Side-chain replacements in a minibinder against a Nevskiaceae cytochrome c

The site on this cytochrome c from Nevskiaceae posed a problem of mixed chemistry. Its helices presented acids, lysines and serines among scattered nonpolar groups, so a binder had to cover hydrocarbon surface while accommodating charges of both signs. All structures and effects on binding here were computed predictions, not measurements.

Target sequence: MKKIFAIPGLAALGWLSLGWAASEFDMDLMQTVEDTAKDLVSNLSLADGPAAKANIADLDAMLAQVEDHYAQKGDAADAAAIAHDGRSLLGDIGRFVEAGDFDAANAKNSEFSKTCKSCHKVYKKS

Starting binder sequence: SLEEMREEVEEYIEEEFENDDERFEKLEELLKKISQFVDSGAVKNPENRQRIRELAARIRRILFDIINYPENLEEKYEEINELLREIRALL

Computed backbone of the complex, before any changes:
Amino acid sequence: MKKIFAIPGLAALGWLSLGWAASEFDMDLMQTVEDTAKDLVSNLSLADGPAAKANIADLDAMLAQVEDHYAQKGDAADAAAIAHDGRSLLGDIGRFVEAGDFDAANAKNSEFSKTCKSCHKVYKKS
Amino acid sequence: SLEEMREEVEEYIEEEFENDDERFEKLEELLKKISQFVDSGAVKNPENRQRIRELAARIRRILFDIINYPENLEEKYEEINELLREIRALL
């Protein structure tokens, strides 16, 4: 039986489950951001440009999701701004990596690590 | 010089810091100096250069944890100091 089955009550329950999945996705996303940020620390310290670029791209994509999520909540503008600032710092790190200036990249990544802390404090509160 | 770099590492390990911010900032300065010193070619053995870079990377991962989870700091800095002693031994 190939039937398009629409159950309004199940759709409502599905929305509640999607709400939980979205919230749980945000928790898993933040853990992945932290793990990727630690990998970036290591790869910049080892001057591994290609690995660092991969970490930066992954982090930027994930922080774009974080920024959009909190911008849509309407009462989390601080978290959205922190995510936005983190993406700006990743851009700076990427330019230093492209230039082969790993001393500057490492220094900028310390600023980025502090952004992770700031976001963690706001996210955990909510 | 190698001897000056060894002395700077030892000075950090033995220093009594006034606060955790100073301890953190002076470590970041030391790691930058170590990186520049290794990159200058002053450490002749390429295996030692690579091992020093690996040890410095481990220290920077601990610094990331200090930023995000600022508990058990003395234990974390003791681990850092052990890694710095390994770096000094390669200088």

The 91-residue binder made most of its contacts through helix 3. Binder A57, R60, F64 and I67 lay against the target, R61 and D65 paired with target D39 and K38 respectively, and N68 and Y69 formed hydrogen bonds. On helix 2, binder E28 bonded to target S110 and Q36 to target D103, which also lay near binder D39. Each variant was compared with the best design so far, called the parent.

(1) For A57E, R60N and D65E, the predicted verdict was a greatly impaired binder. In the parent, A57 had rested on target L46, R60 had lain along target N106, and D65 had paired with target K38. The variant could not be placed reliably, so its contacts were unknown. A carboxylate beside leucine was one plausible cost.

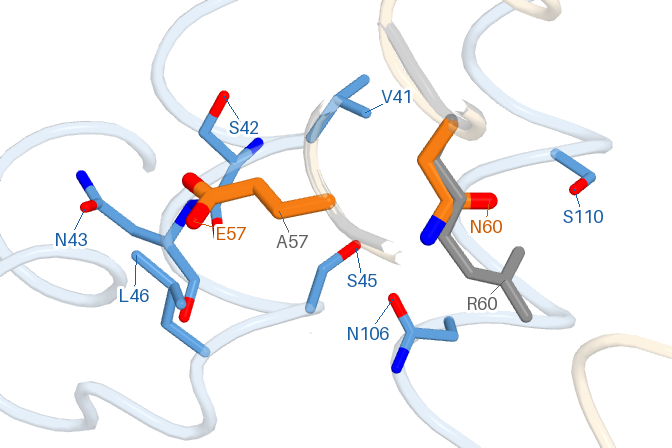
R60N and A57E, overlaid on the parent pose near target L46 and N106, with old side chains gray, new ones orange and target residues blue. In every panel, a dashed line is a polar contact in that particular model; only those that persist from model to model count as bonds in the text.

(2) K32L, on helix 2, amounted to a predicted improvement. The lysine had made no steady contact, whereas leucine settled against target D103, although binder Q36 lost its hydrogen bond to that residue. The added close contact apparently outweighed the lost bond, even beside an acid. This variant became the parent.

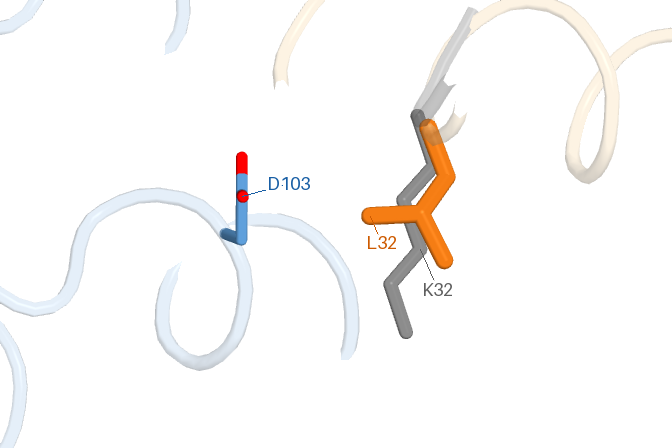
K32L beside target D103.

(3) According to the prediction, the R53K, E54V, F64H variant bound far worse than the parent. R53 had only grazed the target and E54 had rested on target L46, but F64 had covered target E34, A37, K38, V41 and S113. No dependable pose emerged. The smaller, more polar histidine may have suited that largely hydrocarbon patch poorly.

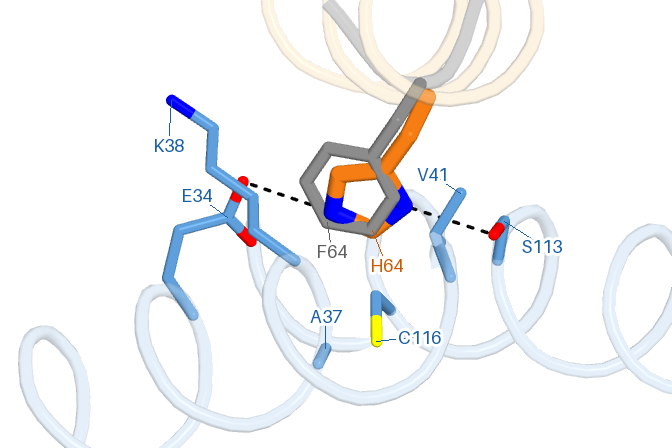
F64H among target E34, A37, K38, V41 and S113.

(4) The binder carrying L32D, R61I and I67E underperformed the parent in predicted binding. Its placement was uncertain, but each replacement had a possible cost. Aspartate brought a like charge toward target D103, isoleucine could not reproduce the hydrogen bond from R61 to target S42, and glutamate removed a nonpolar contact with target S113, K114 and K117.

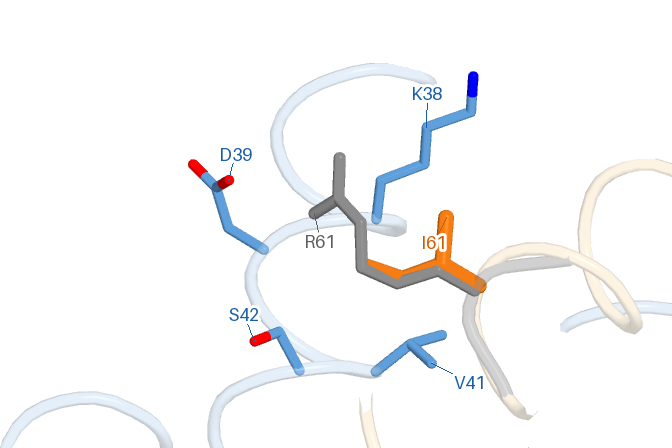
R61I near target K38, D39 and S42.

(5) Against the parent, the E54L, A57W, I67Y, Y69H variant lost heavily on predicted affinity. E54 and A57 had both touched target L46, I67 had lain against target K114 and K117, and Y69 had bonded to target E34. With no trustworthy pose, crowding by the larger rings at 57 and 67 remained only a possibility.

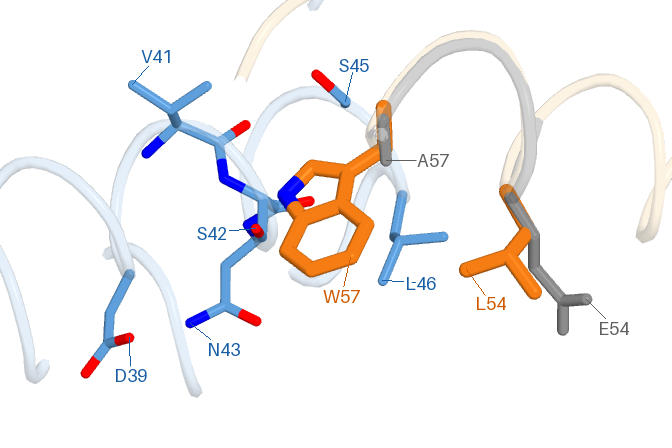
A57W and E54L, overlaid on the parent pose near target S45 and L46.

(6) Relative to the parent, L27M, F64D and Y77F together were expected to bind far worse. Neither L27 on helix 2 nor Y77 on helix 4 had touched the target steadily. Although the new arrangement was unresolved, suspicion fell on F64D, which put a short, charged group where a ring had covered target A37 and V41.

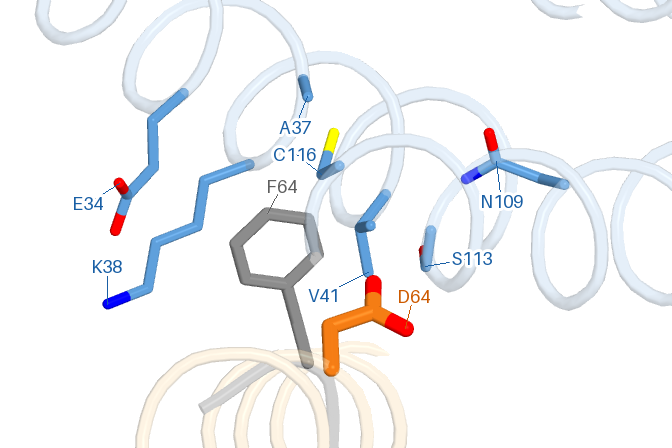
F64D, overlaid on the parent pose near target E34, A37 and V41.

(7) The R53L, A57G, R60Y variant was judged a much poorer binder in the prediction, and it had no reliable pose. R53 had been peripheral. Glycine removed the methyl group that met target L46 and may have loosened helix 3, while tyrosine substituted a rigid ring for the flexible arginine along target N106.

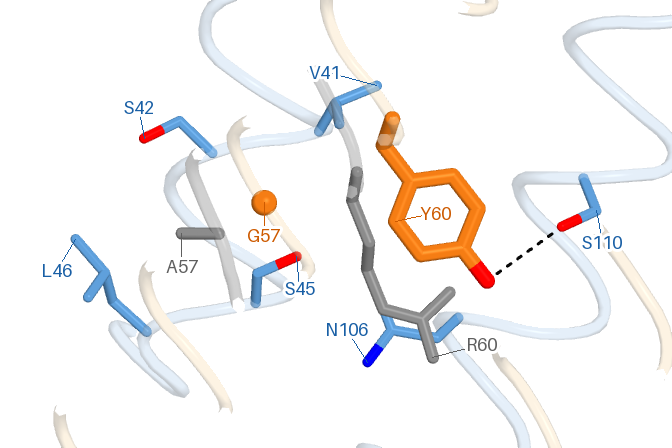
R60Y and A57G near target L46 and N106.

(8) Q36R, F64D and N68W added up to a large predicted setback. Q36 had only brushed target D103, and N68 had made slight contact around target C116 and H120. The new contacts could not be established. This second loss with F64D, among different companions, strengthened the inference that aspartate was a poor substitute for the ring.

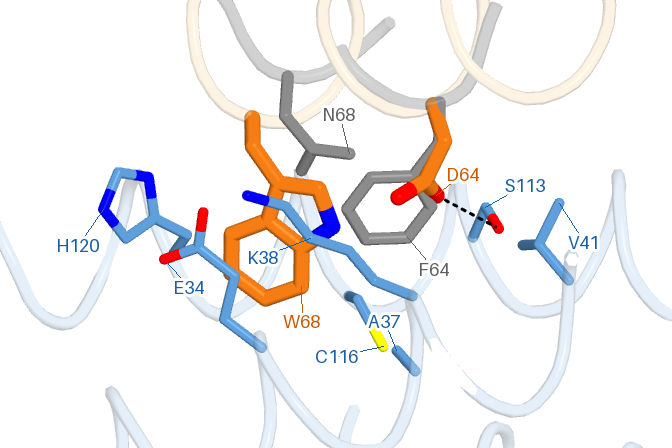
F64D and N68W near target A37, V41, C116 and H120.

(9) The prediction had the Q36N, E54D, R60K, F64Q variant binding far more weakly than the parent. The first three replacements kept their chemical class but shortened side chains facing target D103, L46 and N106. Glutamine at 64 gave up the aromatic surface without adding charge. The pose was too uncertain to separate these effects.

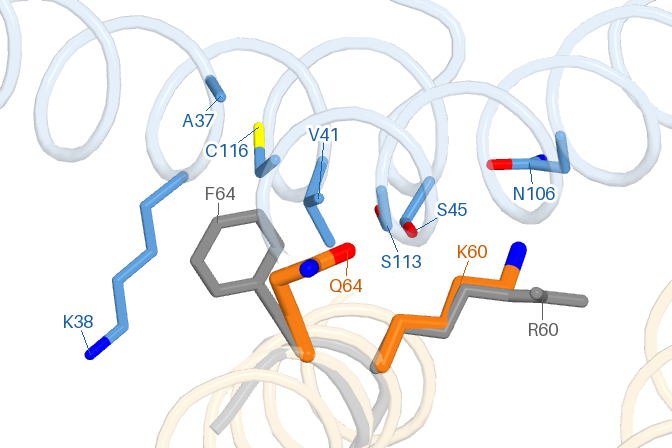
F64Q and R60K, overlaid on the parent pose near target A37, V41 and N106.

(10) With Q36I, E54G and A57D, the binder fell far short of the parent in modelled binding, and no credible complex was obtained. Q36 had contributed little contact, but the other replacements both altered the surface facing target L46. Glycine removed a side chain there, and aspartate set a charge beside the leucine.

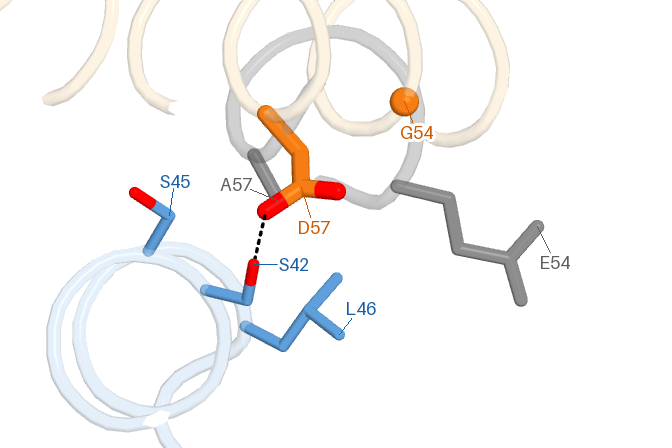
A57D and E54G near target S42, S45 and L46.

(11) Against the parent, the A56M, N68M, P70G variant won on predicted affinity. Where asparagine had made glancing contact, M68 lay against target E34, C116 and H120. M56 just reached target S45, G70 in the loop made no steady contact, and binder F24 gained contact with target K114. The long, flexible, nonpolar M68 was the likeliest contributor, though it was not tested alone. All three replacements were carried forward.

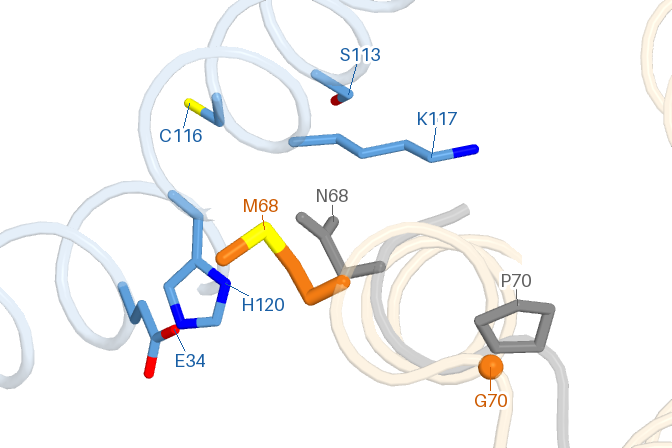
N68M and P70G near target E34, C116, K117 and H120.

(12) Relative to the parent, E25D, L27A and K33R together were expected to bind better. None of these helix 2 positions touched the target steadily before or after. Elsewhere, binder R60 and the backbone of A57 gained hydrogen bonds to target S45, while F24 lost its hold on target K114. The benefit seemed indirect, and the contacts did not reveal which replacement produced it. This variant became the parent.

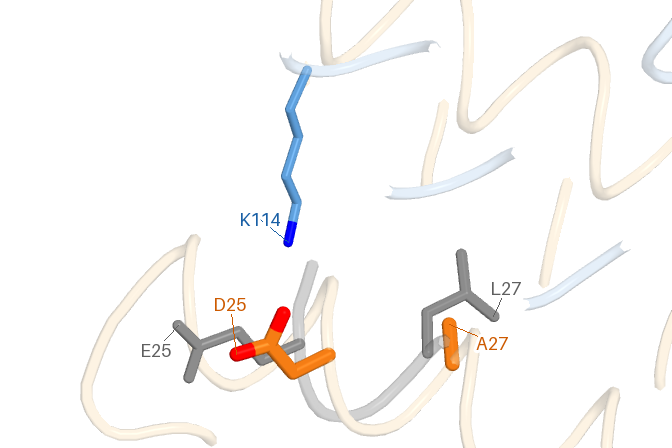
E25D and L27A, with target K114.

(13) For D65A, M68L and Y69R, the computed verdict was a severely impaired binder. Alanine lost the salt bridge to target K38. Leucine kept contact with target E34 but gave up target C116, K117 and H120, suggesting that hydrophobicity without methionine's reach was insufficient. R69 exchanged a hydrogen bond to target E34 for a salt bridge, which evidently did not make up the difference.

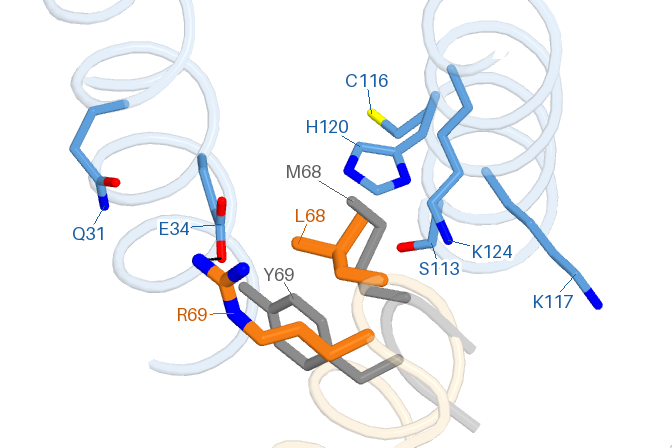
M68L and Y69R near target E34, C116, K117 and H120.

(14) Q36K came out as a neutral change in predicted binding. Like the glutamine before it, lysine only skimmed target D103. An opposite charge nearby apparently offered little without a steady pairing, and the parent was retained.

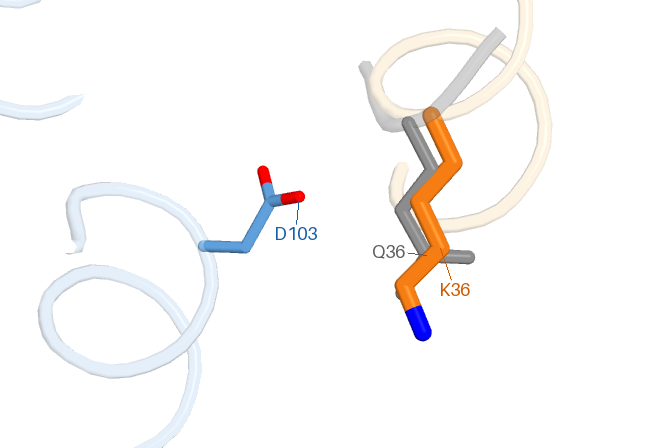
Q36K beside target D103.

(15) According to the prediction, the R6K, F37A, V38L, D39N variant bound better than the parent. Binder position 6, on helix 1, and positions 37 and 38, on helix 2, made no steady target contact in either form. Binder D39 had sat near the like charge of target D103, whereas N39 formed a hydrogen bond to it. Turning repulsion into a bond offered the simplest explanation, though D39N was not isolated. All four replacements were kept.

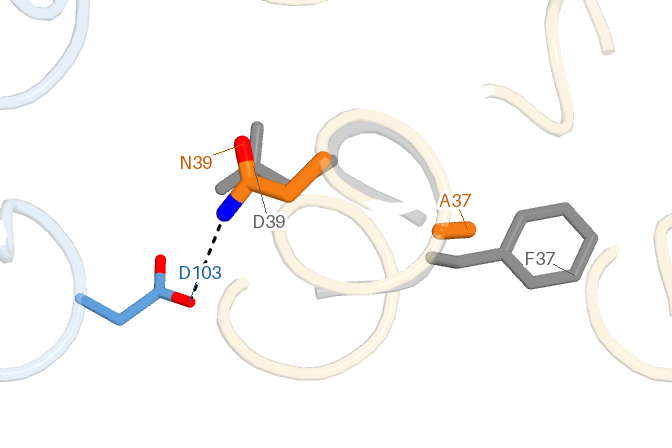
Binder D39N and F37A, with target D103.

(16) The binder carrying S35E, F64V and I67G performed far below the parent in predicted binding. S35 had bonded to target D103, whereas glutamate bonded to target N106 but brought a like charge near D103. Valine retained only target A37 and K38, and glycine made little contact. The pose shifted, and binder L32, A57 and M68 lost contacts as well. New salt bridges from binder D20 and D21 to target K117, and from D21 to target K121, did not compensate.

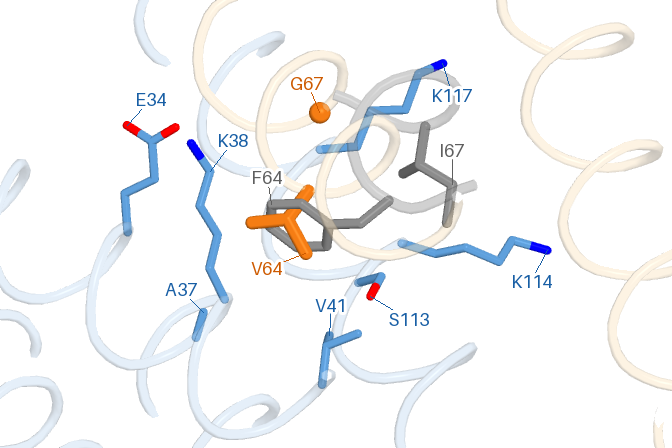
F64V and I67G near target A37, K38, V41 and K117.

(17) Against the parent, the Q50F, R61D, M68E variant lost by a wide margin on computed affinity, and its pose was undetermined. Q50 had scarcely reached target L46. R61 had bonded to target S42 and the K38 backbone and paired with target D39, which an aspartate would tend to repel. Glutamate at 68 likewise put an acid near target E34.

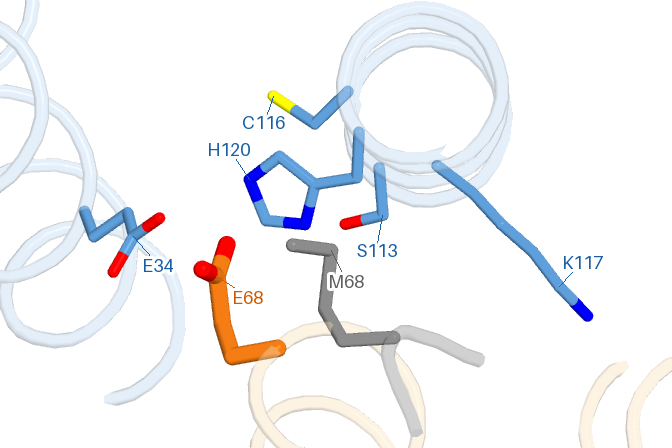
M68E near target E34, C116, K117 and H120.

(18) Relative to the parent, R60K, F64Y and M68D together were expected to bind much more weakly. No pose was dependable. Lysine may have missed arginine's bond to target S45, tyrosine added a hydroxyl at a closely covered patch, and aspartate lacked methionine's length and nonpolar surface. Any of these could have contributed.

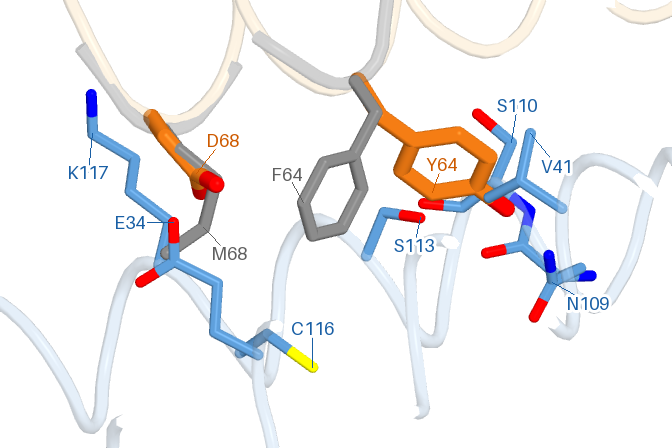
F64Y and M68D, overlaid on the parent pose near target E34, V41, S113 and C116.

(19) The F24T, R60F, R61Q variant was rated a greatly impaired binder in the prediction. Threonine lost a slight contact with target S110. F60 lay against target V41 and S45 but gave up the S45 hydrogen bond and the N106 contact. Q61 still touched target K38 and S42, without arginine's hydrogen bonds or salt bridge. Binder F64 and I67 also lost contacts, and new salt bridges from binder D21 and D25 to target K117 and K114 did not offset the losses.

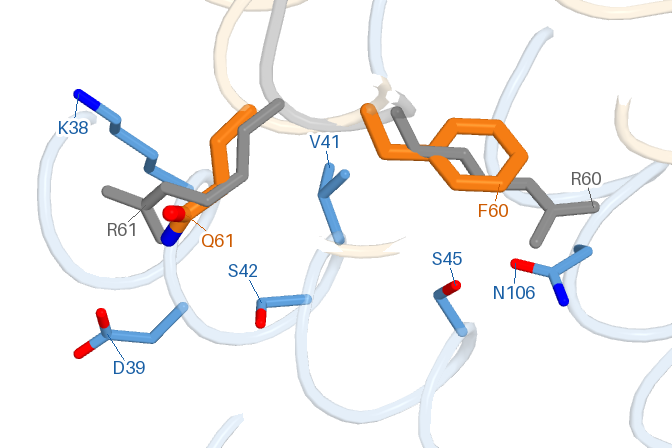
R61Q and R60F near target K38, D39, S42, S45 and N106.

Variant 15 was the best design overall, with a confidently modelled interface and predicted binding far better than that of the start. It carried R6K, E25D, L27A, K32L, K33R, F37A, V38L, D39N, A56M, N68M and P70G.

Final binder sequence: SLEEMKEEVEEYIEEEFENDDERFDKAEELLLRISQALNSGAVKNPENRQRIRELMARIRRILFDIIMYGENLEEKYEEINELLREIRALL

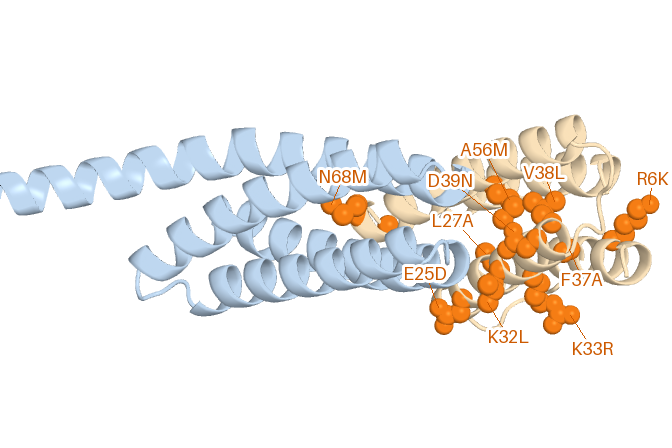
The final complex, with the target pale blue, the binder pale orange and side chains that differ from the start as orange spheres.

The predictions favored a nonpolar core on binder helix 3, with phenylalanine at 64 over target A37 and V41, isoleucine at 67 against the target lysines, methionine at 68 reaching target C116 and H120, and a small alanine at 57 beside target L46. Around it they favored arginines at 60 and 61 for target S45, S42 and D39, aspartate at 65 for target K38, and tyrosine at 69 for target E34. On helix 2, the preferred design bonded E28 to target S110 and met target D103 with uncharged side chains: leucine at 32, serine at 35 and asparagine at 39.

The predictions disfavored acids facing target D103, D39 or L46, polar or smaller replacements for F64, and trading core contacts for peripheral salt bridges. Only K32L and Q36K were tested alone, so the other preferences remained inferences from combined replacements and modelled contacts.